# Designing a minibinder against DprA

DprA is a bacterial DNA-protecting protein. The site considered here runs from its N-terminal strand through a loop into a short helical stretch, and includes a neighboring helix end.

Target sequence: MKLHILGKIVKKDERAIAVVGSRLMTPRGEALTKKFVKEFVKRGYTIVSGLARGIDTMAHQTALKQKGRTIAVLGSGLDIVYPFENKALSEEIIKHGALVSPYSLGTKPLPKNFLARNRIIVELSRAVLVIEGKRRSGTLSTASWAANAGIDVFAIPGSEATDWLINEGANSVKSPKEVIDKLWI

Starting binder, 69 residues: RRVLRPFTVRATPPGVDPDSGGYDQVTITVPVPVSDDPDDPDAMSLRELVVYILRQISYSPGDLIEIDL

In silico complex, binder last:
Amino acid sequence: MKLHILGKIVKKDERAIAVVGSRLMTPRGEALTKKFVKEFVKRGYTIVSGLARGIDTMAHQTALKQKGRTIAVLGSGLDIVYPFENKALSEEIIKHGALVSPYSLGTKPLPKNFLARNRIIVELSRAVLVIEGKRRSGTLSTASWAANAGIDVFAIPGSEATDWLINEGANSVKSPKEVIDKLWI
Amino acid sequence: RRVLRPFTVRATPPGVDPDSGGYDQVTITVPVPVSDDPDDPDAMSLRELVVYILRQISYSPGDLIEIDL
């Protein structure tokens, strides 16, 4: 595999948490993402996500607003930002983190490429936090990759995806402290 | 037990076609575990590997970095 990077990856990024969820973010999902990401950044964690609409976008934006580091893993070549409205966000991420892709320049943002790239989100992270989502969402693909890799999955109860994940053995959490305490290293 | 594994890293400046030969290339050797077993206490994650490699090189945030993993 060839990994492509724009921006900087630094030693601090060894302490990285993936924050993922629905592309159809609710007001509750927005509030939870801000609450968790603010505390993660305060505790020195780098935020990893997929630059998708919804929770991914909110996670990146909150990390940057808190002057933290964030890494976006793209499902396309690094020269193609999808969704297009996240182009400005991607440029800001390069300044304070990195864009990463397993795909060569020019690779189009096809659905299959987004699913396959979820593995890299997991492998760059010490844990995965799922904020909210639907039962049949790409968010569950990311959680499945984490479980198969032996990487802890945390889920906030109160959505179809997160309740299902908790029922399947994911760590139920209601506060950022509960996540951080289980990572403590 | 670790062995030294070589990793090829390419850095292409902004505005340069990476296929044009206008890049810098280096080999970074990394002491990696002999076993790929994730339960091995010496196991090395992608996260750890990428951080280790990129700490060894000097590059600008605008450079396109390619690591052959």
């Amino acid at each position: 595999m060839k990994l492509h990077i724009l921006g900087k990856i630094v030693k601090k990024d060894e302490r990285a948490i993936a924050v993922v969820g629905s592309r159809l973010m609710t007001p509750r999902g927005e509030a939870l993402t801000k609450k968790f990401v603010k505390e993660f950044v305060k505790r020195g964690y780098t935020i990893v996500s997929g630059l998708a609409r919804g929770i991914d976008t909110m996670a990146h934006q909150t990390a940057l607003k808190q002057k933290g580091r964030t890494i976006a893993v793209l499902g396309s070549g690094l020269d193609i930002v999808y969704p297009f409205e996240n182009k400005a966000l991607s440029e800001e991420i390069i300044k304070h983190g990195a864009l990463v892709s397993p795909y060569s320049l020019g690779t189009k943002p096809l659905p299959k490429n987004f699913l396959a790239r979820n593995r890299i989100i997991v492998e760059l992270s010490r844990a995965v936090l799922v904020i909210e989502g639907k039962r049949r969402s790409g968010t569950l693909s990311t959680a499945s990759w984490a479980a198969n890799a032996g990487i802890d999955v945390f889920a906030i109860p109160g959505s179809e995806a997160t309740d299902w994940l908790i029922n399947e053995g994911a760590n139920s959490v209601k506060s950022p402290k509960e996540v951080i305490d289980k990572l403590w290293i | 037990r670790r062995v030294l594994r070589p990793f090829t890293v390419r850095a292409t400046p902004p505005g340069v076609d990476p296929d044009s030969g206008g890049y810098d290339q280096v080999t970074i050797t990394v002491p990696v575990p002999v076993s790929d077993d994730p339960d091995d206490p010496d196991a090395m994650s992608l996260r750890e590997l990428v951080v280790y490699i990129l700490r060894q090189i000097s590059y600008s945030p605008g450079d396109l970095i390619e690591i052959d993993l």

All structures and binding changes here are computational predictions, unconfirmed by measurement. Each variant is compared with the parent sequence, the best design up to that point.

## The helix and the pairing strand

Binder R47 hydrogen-bonds to the backbone at target E14 and E123, V50 touches target I9, and I67 and L69 pair with target L3 and M1. Would R47->V, V50->F, I67->W and L69->V be an upgrade?

Result: No, a large predicted downgrade. F50 reaches more of the target's hydrophobic residues, but the bonds at 47 vanish and V69 loses its hold, which probably outweighs the gain.

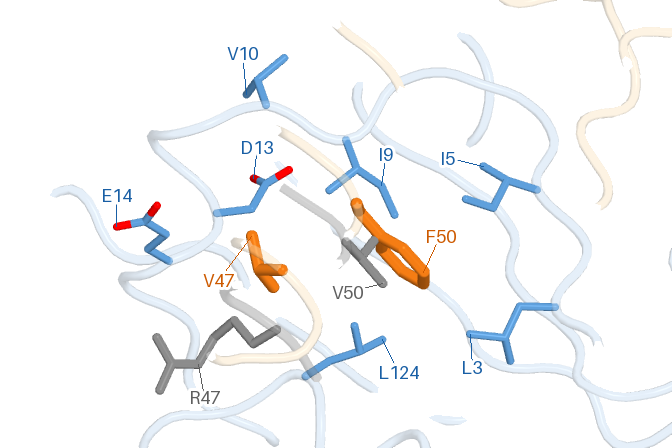
R47->V and V50->F near target I9, E14 and L124, with old side chains gray, new ones orange and target residues blue. Throughout, dashed lines are the polar contacts of just the one model drawn; the description keeps to bonds found in a majority of the models.

Binder R55 lies against target K11, P61 and I65 bond to the backbone at target G7 and I5, and E66 meets target K2 and H4. Should we prioritize R55->F, P61->N, I65->L and E66->S?

Result: No, predicted binding falls sharply. F55 leaves the target, N61 only grazes K8, and S66 keeps just a bond to H4. Losing the backbone link to G7 may contribute.

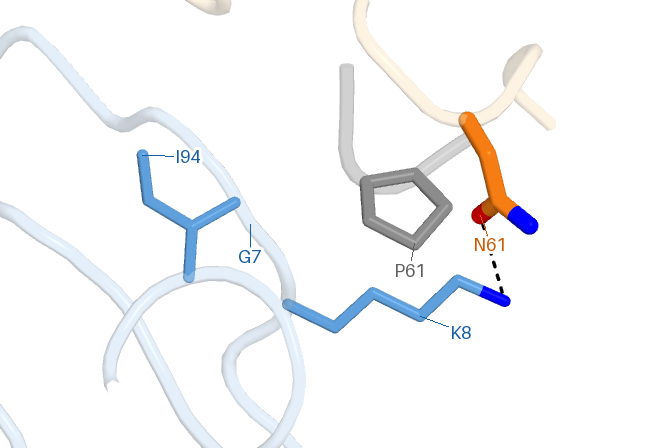
P61->N beside target G7 and K8.

Binder V51 touches target K11 and E14, L54 touches I9, R55 meets K11, and S60 skims the target loop. Do V51->A, L54->W, R55->L and S60->T raise, lower or preserve binding?

Result: They lower it greatly in the prediction. W54 adds contacts, including a bond to the backbone of target I9, but binder Y59 and P61 lose their loop hydrogen bonds. The bulky ring may displace them.

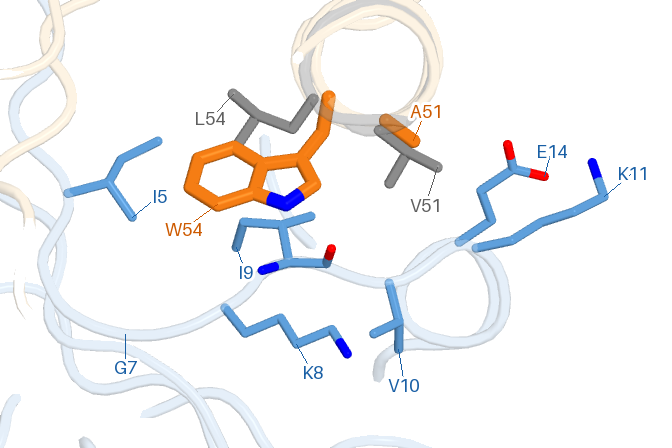
L54->W and V51->A near target I9, K11 and E14.

Binder R47 grips the region of target E14, Y59 bonds to target K8 and I9, and I65 and L69 pair with the target strand. How does a variant with R47->Q, Y59->I, I65->E and L69->H compare?

Result: It is predicted to bind far more weakly. No reliable bound arrangement emerges, so the loss cannot be traced to individual contacts.

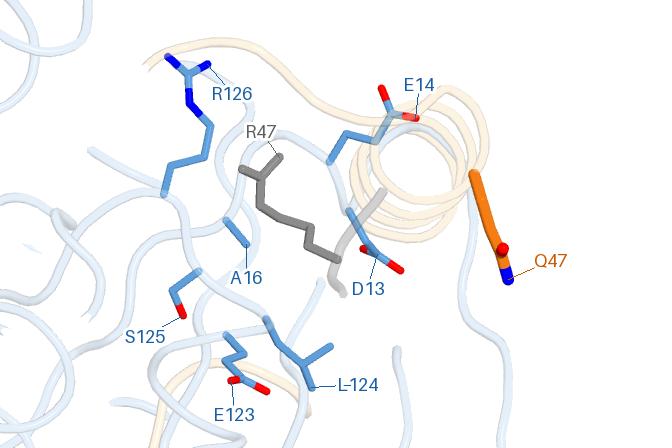
R47->Q near target E14 and E123, with the variant laid onto the parent's pose.

Besides R47's bonds, the parent has P61 on target G7 and K8, D63 grazing target I5 and L6, and L64 against target L6 and L105. Are R47->K, P61->E, D63->N and L64->V a downgrade?

Result: Yes, a predicted downgrade. K47 keeps the charge but loses both hydrogen bonds, E61 loses the bond to G7, and V64 makes only light contact. Positive charge at 47 seems insufficient by itself.

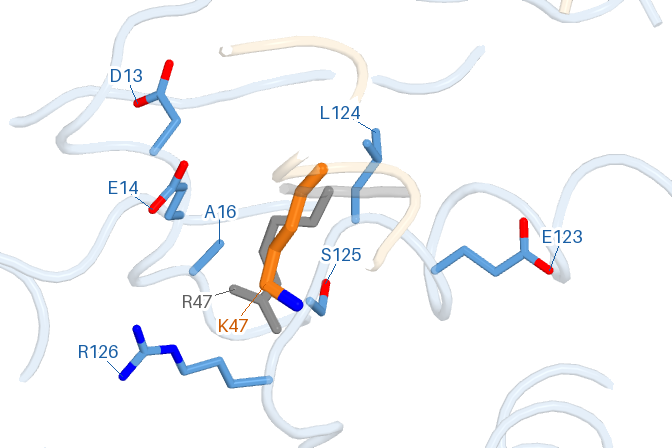
R47->K near target E14, E123 and L124.

Binder R47 reaches target L124 through R126, while L64 covers target L6 and L105. Do R47->F and L64->A make a weaker binder?

Result: Yes, much weaker by prediction. F47 lies toward target I9 and K11 without hydrogen bonds, and binder V50 and L54 lose I9. Alanine at 64 is probably too short to reach L105.

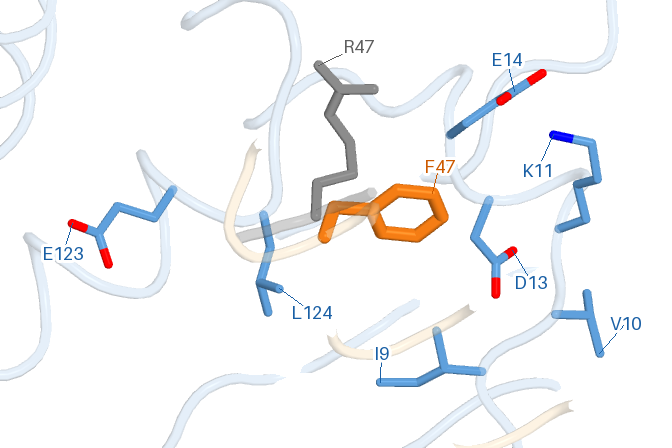
R47->F near target I9, K11 and E14.

## The strand edge and its neighbors

Binder L64 rests on target L6 and L105, and E66 touches target K2 and hydrogen-bonds to H4. Would L64->P and E66->K be an upgrade?

Result: No, a large modelled downgrade. P64 keeps L6 but loses L105, as does binder P18, and K66 puts positive charge beside target K2. Both repulsion and proline's poor fit in strands are plausible causes.

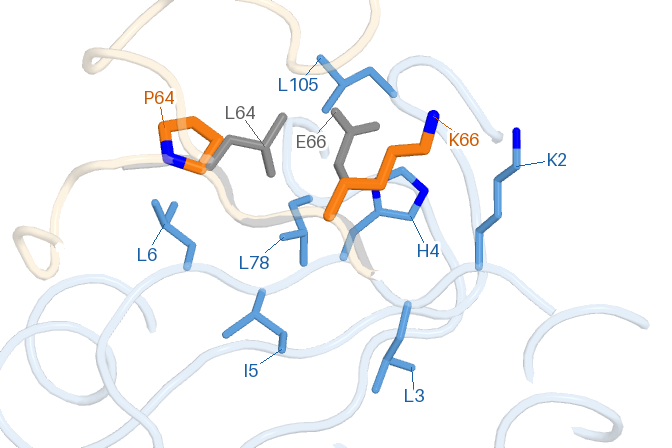
E66->K and L64->P near target K2, H4, L6 and L105.

Binder R5 and Q56 make no lasting target contact, D63 brushes target I5 and L6, and L69 touches target M1 and L3. Should we prioritize R5->F, Q56->S, D63->T and L69->F?

Result: No particular reason; predicted binding is about unchanged, and the parent stays. F69 keeps the backbone bond to M1 and contact with L3, perhaps enough for this position. A few contacts elsewhere slip without evident cost.

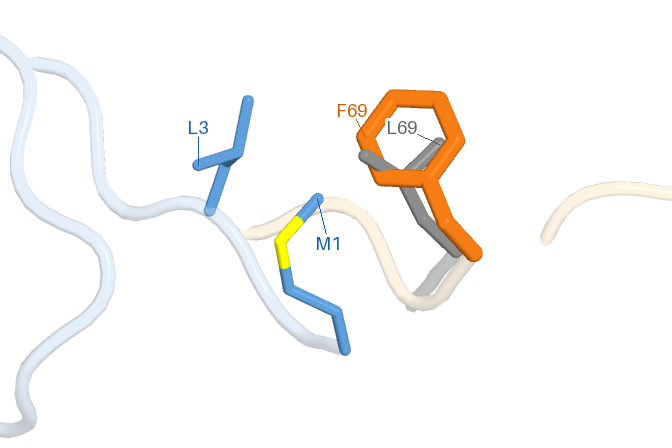
L69->F beside target M1 and L3.

Binder L46 touches target M1, E123 and L124, V51 meets K11 and E14, I65 pairs with I5, and D68 grazes M1. What do L46->I, V51->A, I65->L and D68->S do to binding?

Result: They lower it steeply in the model. I46 keeps only E123 and A51 only E14, while binder R47 and Y59 each lose a hydrogen bond. New salt bridges appear, but apparently cannot offset the looser helix fit.

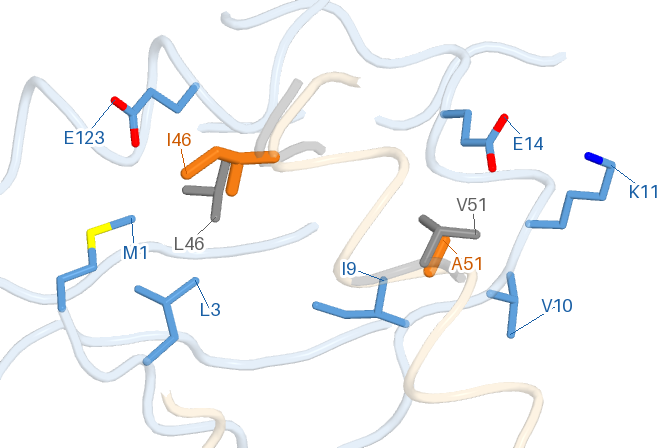
V51->A and L46->I near target M1, K11, E14 and E123.

## The loop and the helix face

Binder R55 sits against the likewise positive target K11, and P61 touches target G7 and K8, bonding to G7's backbone. How does a variant with R55->D and P61->A compare?

Result: It is predicted to bind more tightly and becomes the parent sequence. A61 keeps the G7 bond, while D55 has no lasting contact. Relief of repulsion may help, but earlier variants that removed R55 alongside other replacements fared poorly, and neither change is tested alone.

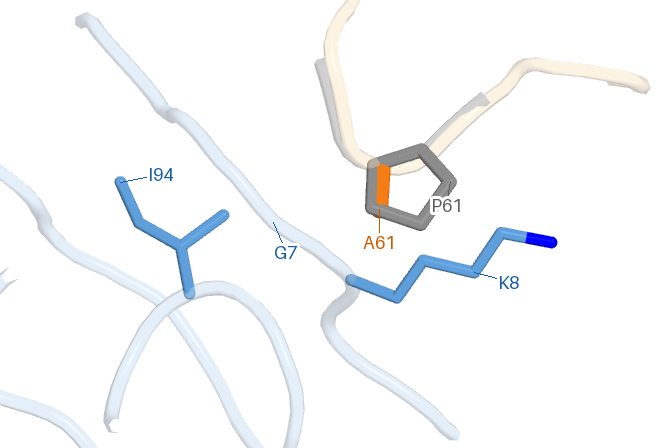
P61->A beside target G7 and K8.

In this parent, R47 bonds to target E14 and E123, V51 touches K11, D13 and E14, A61 holds G7, and L64 covers L6 and L105. Are R47->E, V51->K, A61->F and L64->F a downgrade?

Result: Yes, a severe predicted downgrade, with no dependable docking arrangement. Glutamate at 47 might be repelled by the target's nearby acidic residues, but that is conjecture.

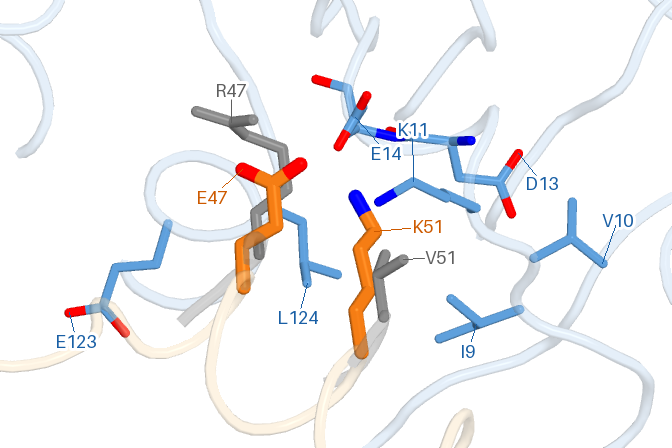
R47->E and V51->K near target K11, D13, E14 and E123.

Binder A61 bonds to target G7, and I65 both pairs with and leans on target I5. Do A61->V and I65->N make a weaker binder?

Result: Yes, far weaker in the prediction. The binder shifts, V61 leaves the target, and N65 retains only the backbone bond. Valine may crowd the loop, and asparagine generally suits strands less than isoleucine does.

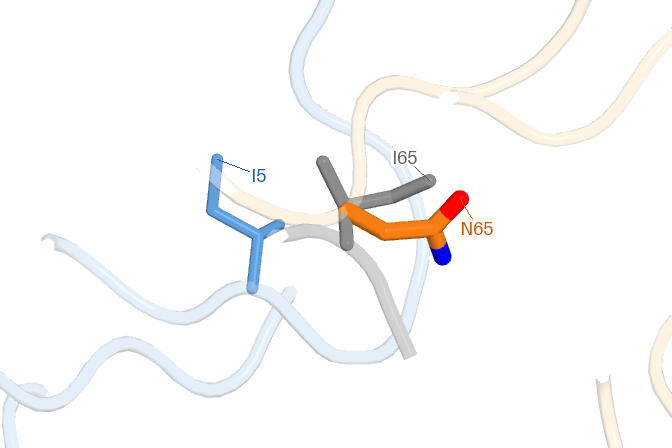
I65->N beside target I5.

Binder Y59 lies along target K8 and bonds to K8 and I9, while I65 meets target I5. Would Y59->E and I65->L be an upgrade?

Result: No, a large computed downgrade. E59 makes no lasting contact despite the nearby lysine, binder A61 loses its G7 bond, and L65 keeps only backbone pairing. The tyrosine may help seat the whole loop.

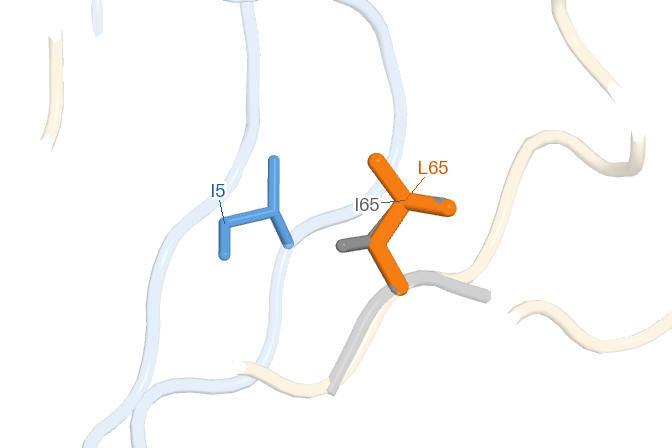
I65->L beside target I5.

Binder V51 touches target K11, D13 and E14, and D63 skims target I5 and L6. Should we prioritize V51->Q and D63->W?

Result: No, predicted binding falls. W63 still only skims the surface. Q51 touches target V10 and K11, and binder R47 loses both hydrogen bonds, suggesting that a longer side chain at 51 disturbs its neighbor.

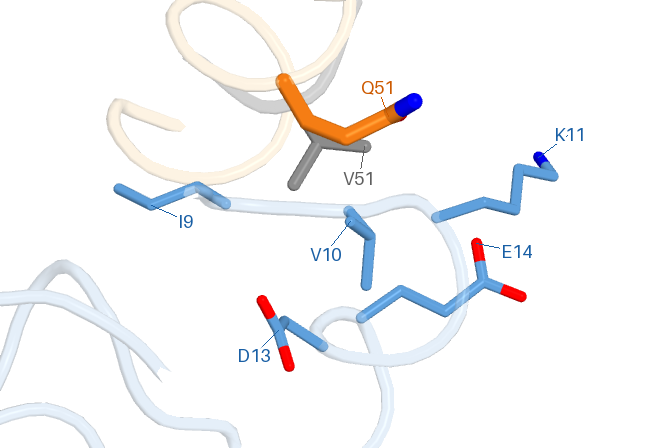
V51->Q near target V10, K11 and E14.

## The rim and the outer surface

Binder D24, V26 and D36 have no lasting target contact, while E66 touches target K2 and bonds to H4. Do D24->E, V26->R, D36->E and E66->Q raise, lower or preserve binding?

Result: They raise predicted binding, and all four enter the parent sequence. Q66 still touches K2 and H4 without the hydrogen bond, and binder D68 now forms a salt bridge with K2. That bridge may help, though the other three replacements, still out of contact, could act indirectly.

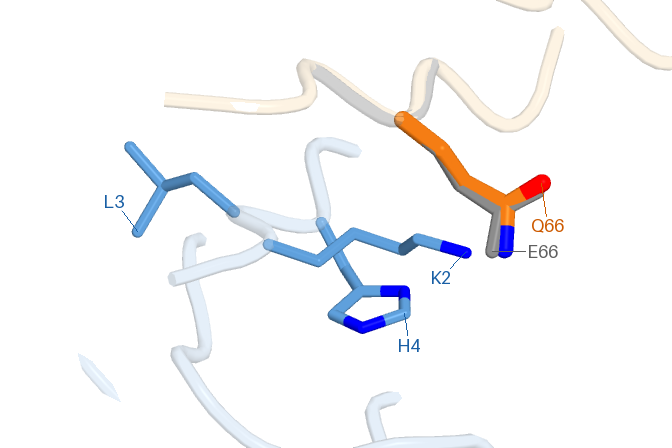
E66->Q beside target K2 and H4.

Neither binder Q56 nor I57 holds a contact with the target. How does a variant with Q56->R and I57->V compare?

Result: It is expected to bind much as the parent does and is not kept. Both positions remain clear of the target, which probably explains the tolerance.

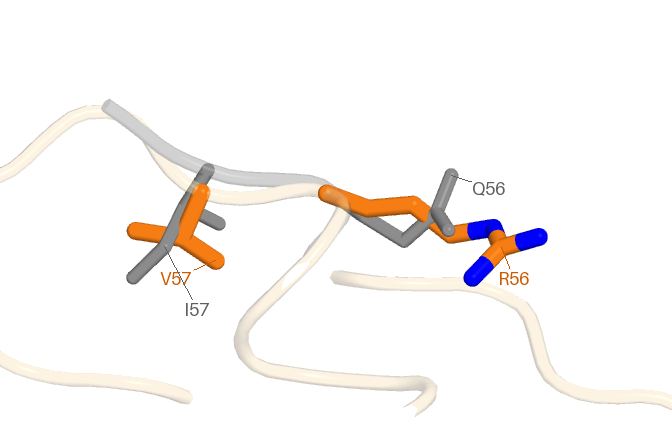
Q56->R and I57->V, with no target residue close enough to draw.

Binder Y59 bonds to target K8 and I9, and D68 forms the salt bridge with target K2. Are Y59->I and D68->S a downgrade?

Result: Yes, a predicted downgrade. I59 merely brushes K8, S68 loses the bridge, and binder A61 lets go of G7. Either the loop or the lost charge pair could account for it.

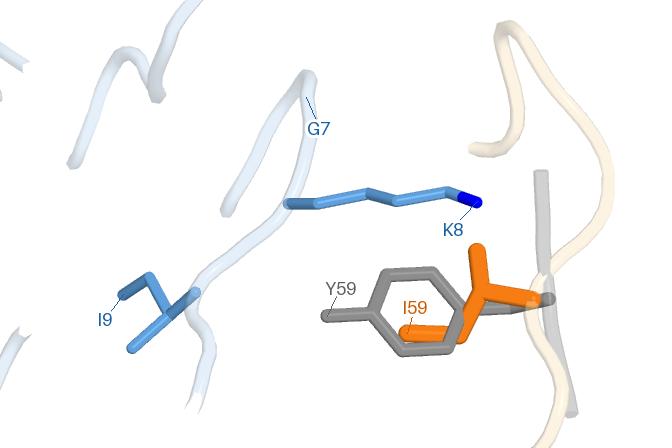
Y59->I near target G7, K8 and I9.

## The interface as a whole

The best design overall carries D24->E, V26->R, D36->E, R55->D, P61->A and E66->Q, and its interface is modelled with confidence.

Final sequence: RRVLRPFTVRATPPGVDPDSGGYEQRTITVPVPVSEDPDDPDAMSLRELVVYILDQISYSAGDLIQIDL

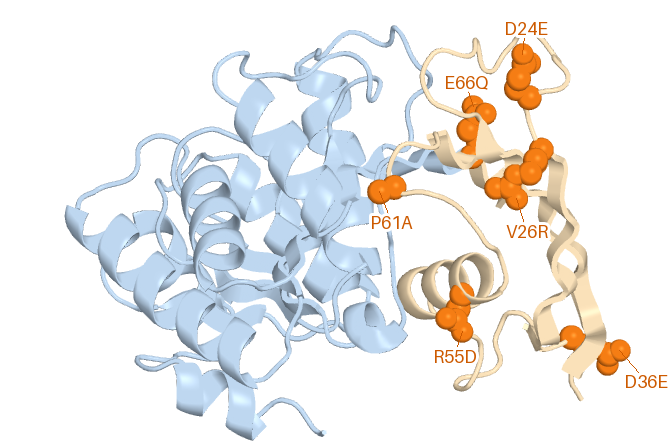
The final complex, with the target pale blue, the binder pale orange and side chains differing from the start as orange spheres.

Because replacements come in groups, preferences at single positions are inferences. The predictions favor a binder strand that pairs through 65, 67 and 69 with target I5, L3 and M1. It keeps isoleucine at 65, leucine at 64 over target L6 and L105, and a large hydrophobic residue at 69. Near target K2, they favor neutral Q66 with acidic D68.

On the binder helix, they favor arginine at 47, bonded to the backbone at target E14 and E123, surrounded by the moderate hydrophobic side chains of L46, V50, V51 and L54. Aspartate is favored at 55, near target K11. In the binder loop, they favor tyrosine at 59 against target K8 and I9, and a small alanine at 61 against G7.

The predictions argue against replacing R47, Y59 or I65, shortening L64, crowding the helix face with aromatic rings, or setting lysine at 66 beside target K2.